A methionine, flexible and oily, projects from a helix in the binding site of this target, a Roadblock/LAMTOR2 domain-containing protein from Methanosarcinales. The binder is a 77-residue miniprotein. Every structure and binding outcome described here is predicted by computer, not measured.

Target sequence: MTTMNALNQTLSDLHVRAAIEASAIVSRNGVLITANAPKDASLFAAMAATMLGAAEITAEGLHRKVPDRMIVESRYGRLIVTGAGRKMLLATLINPNTNLGMVLVEIEKTTENIVNIVERIRKLN

Starting binder: SNLGYGLGDTPEERIANIEDALRTLRRIQRLTREGKFEKLPFEDDEEEDRFFDFLLSVYAPARERYRRELAEEEAAA

Predicted starting complex, target first:
């Protein structure tokens, strides 16, 4: 199974387990790796990376640890950006009626899977 | 290597990463105006513009702060 197929599968599993409108795996410098709806997620990916960067700047200014995630809430939904290891992040969009606590549990599992997929490939190489 | 737009081990690295983020934000803003942006949890274009302005308000002062830090390090050398 290729790295891309494994990452695609982990997003598919997330969508099965949680009410997710959209998701993307993104490098920390905003490059789209893969996404699950919508098809053109390049802007979504870039936006997610700049959002997490803003949280990182804010944390540094407050003398706090690097943040694991940032959440933007509006009446149309929530955009959640979560770090997935040192090089990647997971961006998810959920509608406003979705239980955030349950989604965060599934996001954490998904970021752990992403890390394992990437680290497994480094070990095999 | 860039491990995050808001990160860096030196003021020079932090400035470079912030400049990448600003370039990215300007590109996103332009493409959004051209109608090439996916749905986000914003009500309308003006709300999106305010959110872009918010991100700029975080990045731009940080760049100036790190520029000051770099200048102080060079003066102390």
């Amino acid at each position: 199974m290729t790295t891309m197929n494994a990452l695609n599968q982990t997003l598919s599993d997330l969508h099965v387990r949680a009410a997710i409108e959209a998701s993307a795996i993104v490098s920390r410098n905003g490059v789209l790796i893969t996404a699950n709806a919508p098809k053109d997620a390049s802007l979504f990916a870039a936006m997610a990376a700049t959002m997490l960067g803003a949280a990182e700047i804010t944390a540094e200014g407050l003398h706090r640890k690097v943040p694991d995630r940032m959440i933007v809430e509006s009446r149309y939904g929530r955009l959640i950006v979560t770090g997935a290891g040192r090089k990647m992040l997971l961006a998810t969009l959920i509608n406003p009626n979705t239980n955030l606590g349950m989604v965060l549990v599934e996001i954490e599992k998904t970021t752990e899977n992403i890390v394992n997929i990437v680290e497994r490939i480094r070990k095999l190489n | 290597s860039n491990l995050g737009y808001g990160l860096g081990d030196t003021p020079e690295e932090r400035i470079a990463n912030i400049e990448d983020a600003l370039r990215t934000l300007r590109r996103i803003q332009r493409l959004t105006r051209e109608g090439k942006f996916e749905k986000l949890p914003f009500e309308d274009d003006e709300e999106e513009d305010r959110f872009f302005d918010f991100l700029l308000s975080v990045y731009a002062p940080a760049r100036e702060r790190y520029r000051r830090e770099l200048a102080e390090e060079e003066a102390a050398a």

The methionine is the target's Met47, and binder residues Ile28, Leu40, Phe51 and Phe52 gather around it. Each trial swaps one or two binder residues in the template, meaning the best design so far, and is judged against that template.

Trial 1. What does Val58Ala do in the binder's second helix?

Prediction: The swap greatly destabilizes the complex. Valine rests against the target's Ala54 and Ile57, whereas alanine reaches only Ala54, probably leaving a gap in the nonpolar packing. Binder Tyr5 and Gly6 also lose hydrogen bonds to the target.

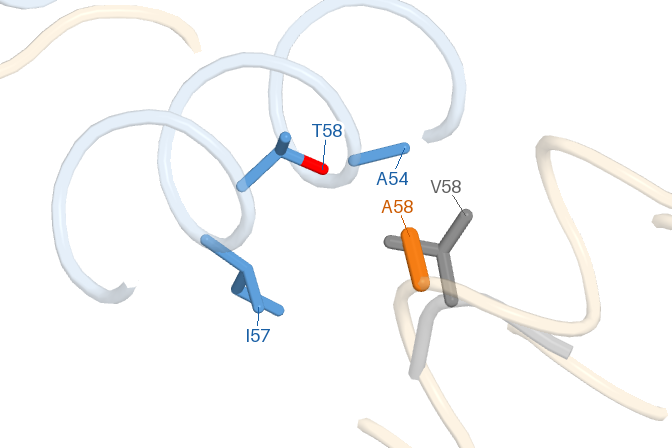
Val58Ala beside target Ala54, Ile57 and Thr58, with the old side chain gray, the new one orange and the target blue. Throughout, dashed lines are the polar contacts of just the one model drawn; only those that persist from model to model count as bonds in the text.

Trial 2. How does Leu31Thr + Tyr66Phe fare?

Prediction: The pair destabilizes the complex. In the first helix, threonine still meets target Leu43 but offers less nonpolar surface than leucine. In the second, phenylalanine lacks the hydroxyl that bonded to target Glu60, and binder Arg14 loses its salt bridge to the same glutamate. This trial alone cannot divide the blame.

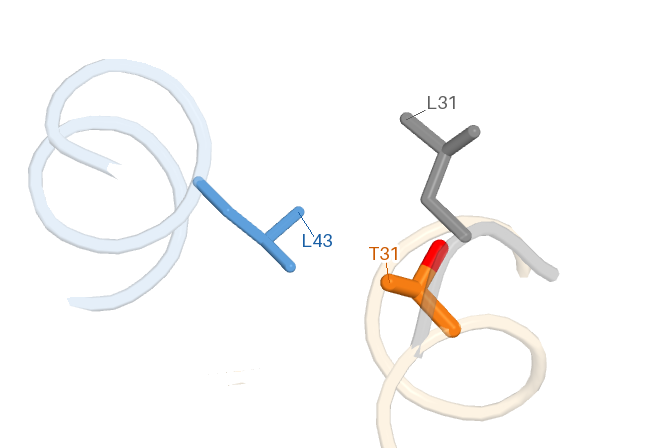
Leu31Thr next to target Leu43.

Trial 3. What follows from Ala21Val + Phe37Tyr?

Prediction: The complex is strongly destabilized. Valine presses more closely on target Thr50. Loop residue 37 keeps target Leu43, adds Asp40 and Phe44, and hydrogen-bonds to the backbone of Leu43 and Phe44. Binder Thr24 loses Thr50 and Gly6 loses its bond to target Glu56, so the extra bulk may shift the fit, though the contacts hardly explain so large a drop.

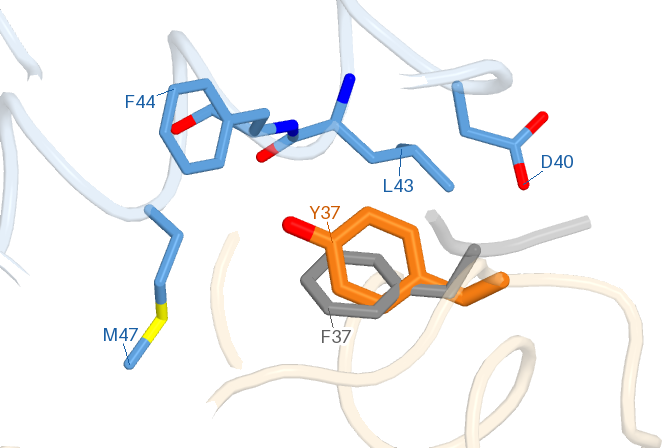
Phe37Tyr among target Asp40, Leu43, Phe44 and Met47.

Trial 4. What about Leu3Tyr + Lys39Glu, both in loops?

Prediction: Together they stabilize the complex, and this design becomes the template. Position 3 only grazes the target before and after. The binder's lysine merely brushed target Leu93, while glutamate lies against Pro38, Lys39, Phe44 and Leu93 and hydrogen-bonds to the backbone of the target's Lys39. Binder Glu38 gains a salt bridge to that lysine, although the Gly6 bond is lost. Removing a positive charge near a target lysine plausibly helps, but neither swap is tested alone.

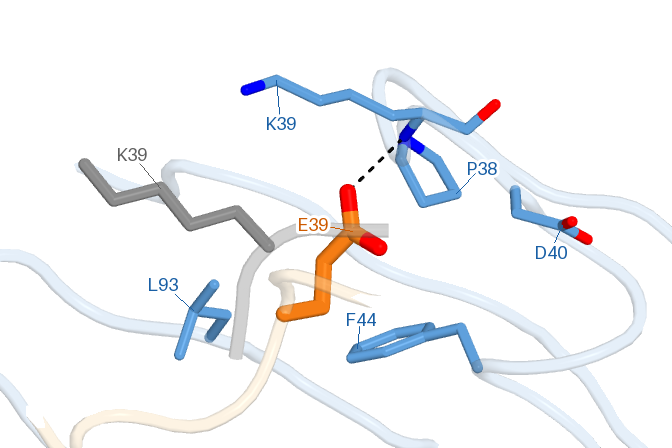
Lys39Glu with target Pro38, Lys39, Asp40, Phe44 and Leu93.

Trial 5. What is the effect of Gly4Asn + Leu25Gln?

Prediction: A large destabilization of the complex results. Loop position 4 stays at the fringe of target Arg28 and Asn29. Glutamine 25, in the first helix, sits closer to target Thr50 than leucine did, while binder Leu55 loses target Met51. The contacts say little about why. Burying a polar amide or losing glycine's backbone freedom could each be costly.

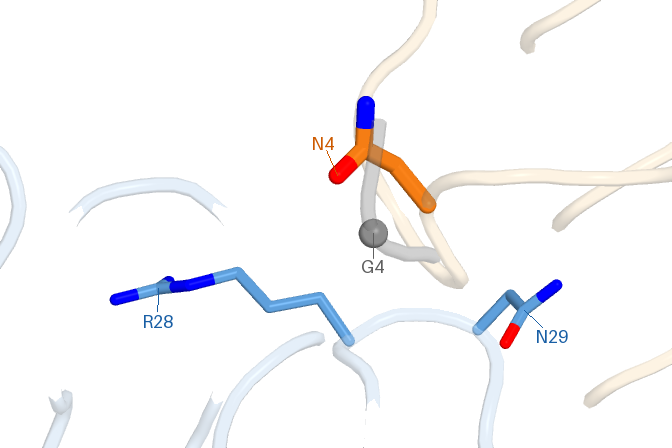
Gly4Asn near target Arg28 and Asn29.

Trial 6. How does the second helix take Phe52Met + Ala62Ile?

Prediction: These swaps sharply destabilize the complex. Position 52 still contacts target Met47, and position 62 still contacts Ile57. Elsewhere, binder Leu7, Thr24 and Glu39 lose target Glu56, Thr50 and Leu93, respectively. Trading a rigid ring for a flexible chain, or fitting isoleucine into alanine's space, may disturb how the binder sits.

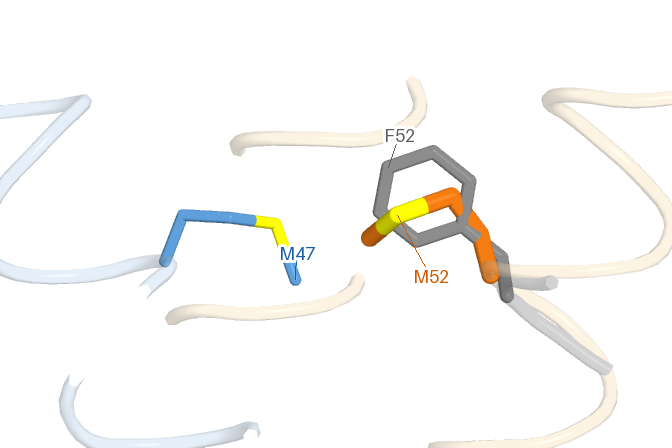
Phe52Met against target Met47.

Trial 7. What happens with Leu55Ile + Tyr59Phe in the same helix?

Prediction: The complex is heavily destabilized. Isoleucine, branched nearer the backbone, meets target Ala54 instead of Met51. Phenylalanine keeps target Gly53, Ala54 and Ile57, but loses contact with Thr50 and the hydrogen bonds tyrosine made to the backbone of Thr50 and Ala54. The missing hydroxyl is a likely cause, though the leucine swap may contribute.

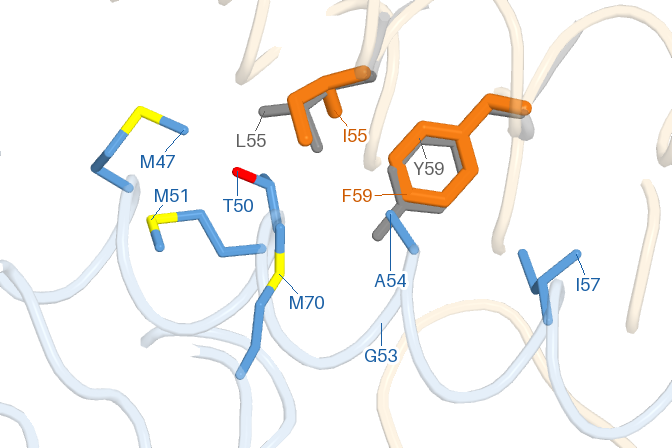
Tyr59Phe and Leu55Ile along target Thr50, Met51, Gly53, Ala54 and Ile57.

Trial 8. Where does Ile28Tyr + Phe52Tyr lead?

Prediction: It destabilizes the complex considerably. Isoleucine covered target Ala46 and Met47, whereas Tyr28 lies against Leu43 and Ala46. Tyr52 stays on Met47. Binder Leu31 loses target Leu43, and Phe37 loses Phe44 and Met47, which suggests that larger, more polar side chains crowd this nonpolar cluster.

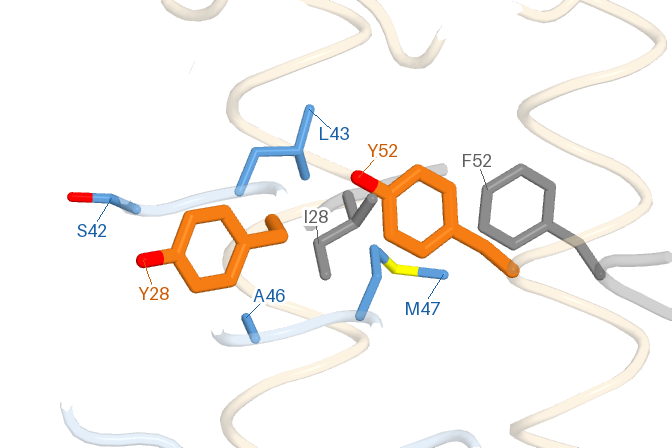
Ile28Tyr and Phe52Tyr around target Ser42, Leu43, Ala46 and Met47.

Trial 9. What comes of Arg14Tyr + Phe51Tyr, one swap in each helix?

Prediction: The complex is severely destabilized, and the binder cannot be placed reliably, so its new contacts are unknown. In the template, Arg14 only skims target Glu60, while Phe51 nestles among Met47, Met51 and Val72. A hydroxyl may be unwelcome in that oily pocket, but the arginine swap cannot be ruled out.

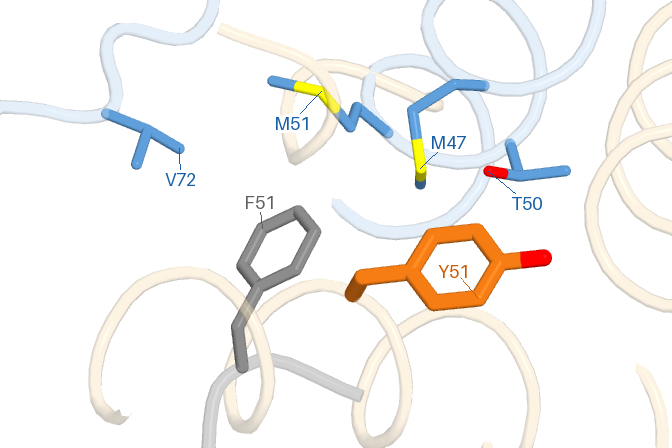
Phe51Tyr laid onto the earlier design's pose, with target Met47, Thr50, Met51 and Val72.

Trial 10. What does Pro41Lys do in the loop between the helices?

Prediction: Lysine destabilizes the complex. The backbone hydrogen bond to target Ser74 survives, but proline's contacts with Gly77 and Leu79 give way to one with Tyr76. Binder Phe42 also loses target Val72. Proline's compact, rigid ring probably shapes the loop to fit the target's strands.

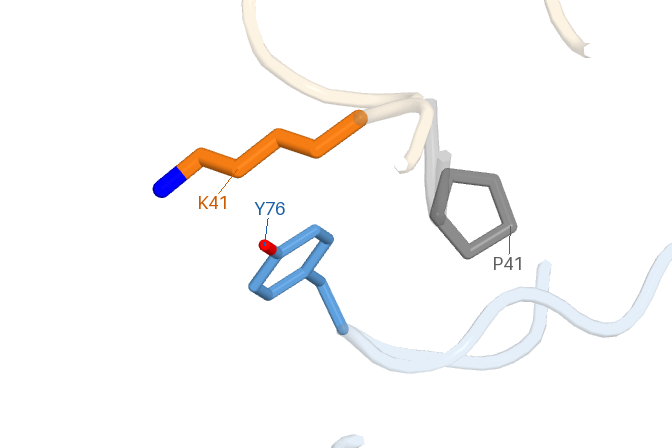
Pro41Lys near target Tyr76, with the old binder laid onto the new pose.

Trial 11. How does Tyr66Phe behave on its own?

Prediction: The stability of the complex is essentially unchanged, and the template stays. The hydrogen bond to target Glu60 disappears, leaving only a glancing contact, so that bond seems dispensable. This points toward Leu31Thr as the problem in trial 2, although the template has changed since then.

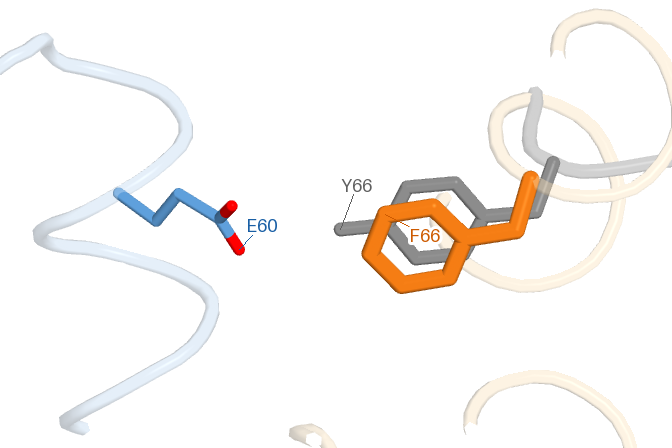
Tyr66Phe beside target Glu60.

Trial 12. What is the result of Leu7Gln in the N-terminal loop?

Prediction: Glutamine stabilizes the complex and is carried into the new template. Both side chains lie against target Glu56, but an amide probably suits that charged neighbor better. The backbone of binder Gly6 regains its hydrogen bond to Glu56. The gain comes despite binder Leu55 leaving target Met51 and Arg65 losing its salt bridge to Glu60.

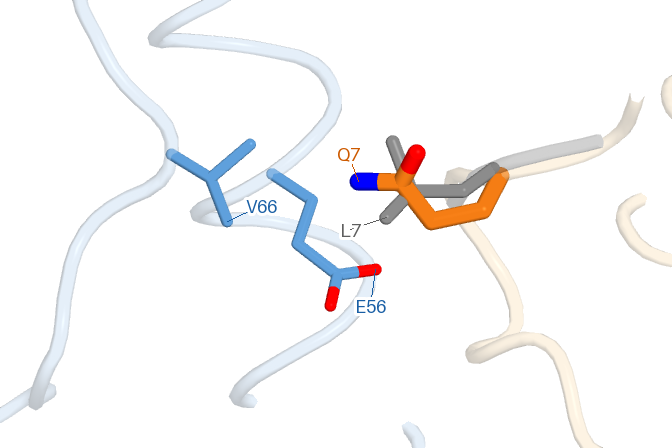
Leu7Gln with target Glu56 and Val66.

Trial 13. How does this template respond to Leu22Ile + Val58Ala?

Prediction: The combination destabilizes the complex. Position 22, in the first helix, has no lasting target contact in either form. Alanine again keeps target Ala54 and loses Ile57, while binder Gly6 and Gln7 let go of target Glu56. Given trial 1, the shortened side chain at 58 is the likelier cause.

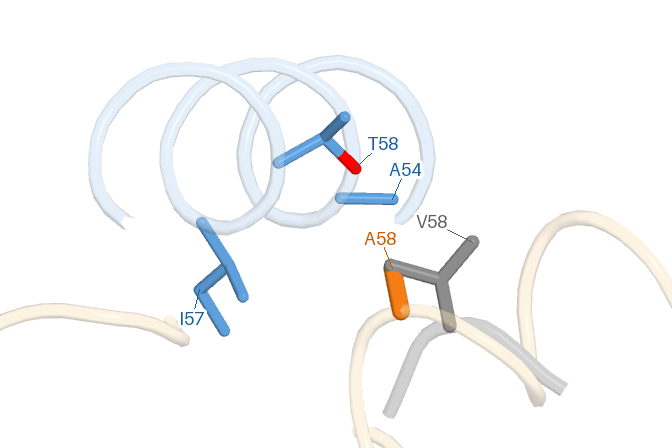
Val58Ala facing target Ala54, Ile57 and Thr58.

Trial 14. What do the loop swaps Tyr5His + Glu38Tyr bring?

Prediction: They markedly destabilize the complex. Tyr5 hydrogen-bonded to the backbone of target Asn29 and leaned on Asn29, Ala49 and Thr50, but the shorter histidine only brushes Gly53. Tyr38 trades a salt bridge with target Lys39 for a bond to its backbone and broad contact with Ala22, Pro38, Lys39, Phe44 and Leu93. Those gains may not repay the loss of Tyr5's grip.

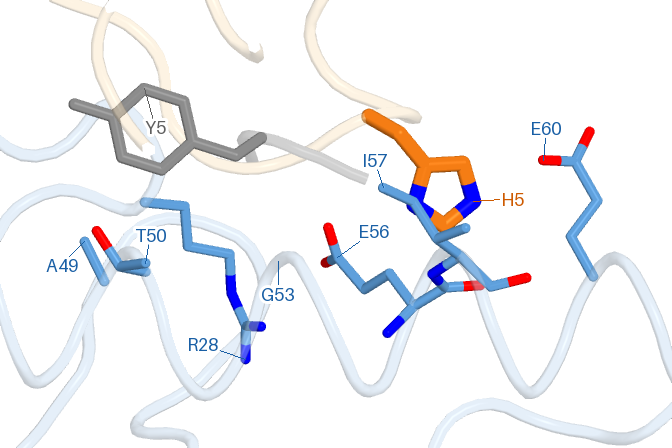
Tyr5His near target Ala49, Thr50, Gly53 and Glu56.

Trial 15. What does Gln7Leu + Glu39Phe do?

Prediction: The complex is destabilized. Leucine loses steady contact with target Glu56, undoing the swap of trial 12. Phenylalanine keeps target Phe44 but turns toward Met47 and Leu79, abandoning the backbone bond to Lys39. Binder Phe37 and Leu40 both lose Met47, so the new ring may be displacing its neighbors. Either swap could account for the decline.

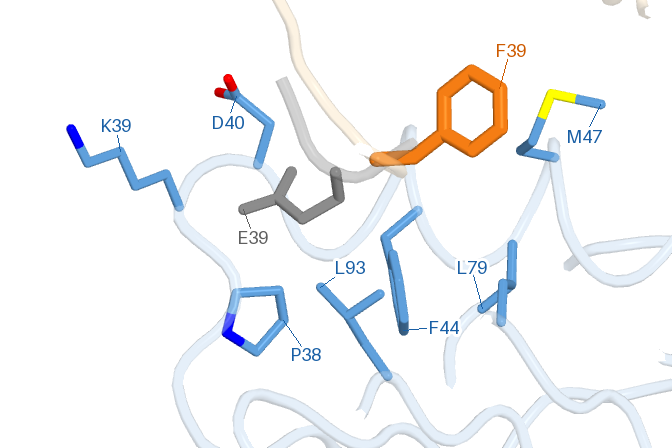
Glu39Phe among target Pro38, Lys39, Phe44, Met47, Leu79 and Leu93.

Trial 16. How does Pro41Ile + Tyr59Met turn out?

Prediction: Destabilization of the complex is substantial. Isoleucine gives up target Gly77, Arg78, Leu79 and Leu93 for Tyr76, and the backbone bond moves from Ser74 to Arg75. Methionine keeps target Ala54 and Ile57 but loses Thr50, Gly53 and tyrosine's hydrogen bonds. Both changes echo earlier trials, and their shares cannot be separated.

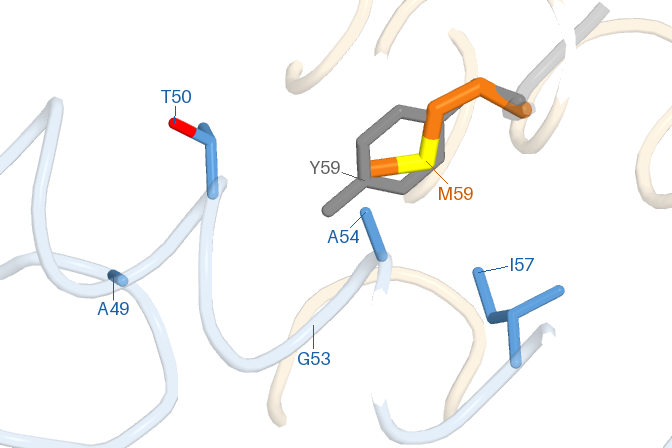
Tyr59Met over target Ala49, Thr50, Gly53, Ala54 and Ile57.

Trial 17. What does Glu38Thr do by itself?

Prediction: It neither stabilizes nor destabilizes the complex appreciably, so the template is kept. The salt bridge to target Lys39 shrinks to a faint contact and evidently adds little. This makes Tyr5His the stronger suspect in trial 14, though a bulky tyrosine at 38 could carry its own cost.

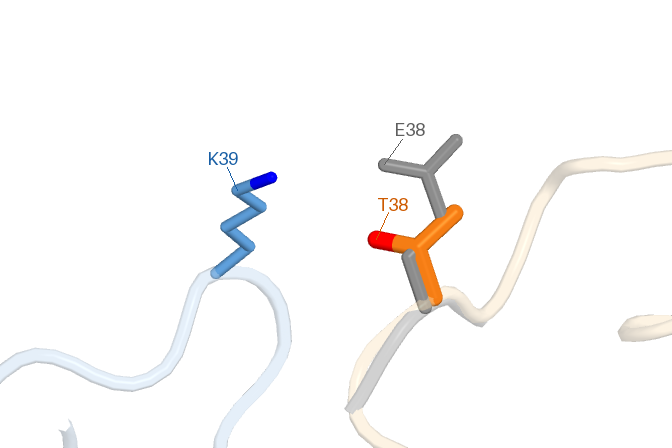
Glu38Thr beside target Lys39.

The best design overall comes from trial 12 and carries Leu3Tyr + Leu7Gln + Lys39Glu. It is predicted to form a more stable complex than the starting binder, with a confidently modelled interface.

Final binder: SNYGYGQGDTPEERIANIEDALRTLRRIQRLTREGKFEELPFEDDEEEDRFFDFLLSVYAPARERYRRELAEEEAAA

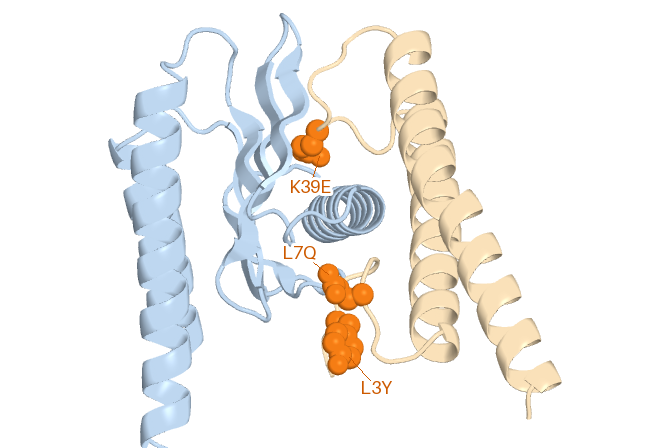
The whole final complex, with the target pale blue, the binder pale orange and the changed side chains as orange spheres.

The predictions favor a snug nonpolar center. Binder Ile28, Phe37, Leu40, Phe51 and Phe52 surround target Met47, Leu31 covers Leu43, and Val58 and Ala62 meet Ile57. Tyrosines are favored at 5 and 59, where they pair ring contact with hydrogen bonds to the target's backbone, and proline at 41, against the strands. Toward the rim, the predictions favor glutamine at 7 beside target Glu56 and glutamate at 39 near target Lys39. Only the preferences at 7, 41 and 58 are backed by single swaps, and the rest are inferred from pairs or contacts.

The predictions argue against shrinking Val58, replacing Pro41, removing the hydroxyl of Tyr59, or adding bulk and polar groups around target Met47. The Glu38 salt bridge and the Tyr66 hydrogen bond each appear optional, and extra contacts are no gain in themselves when the surrounding fit suffers.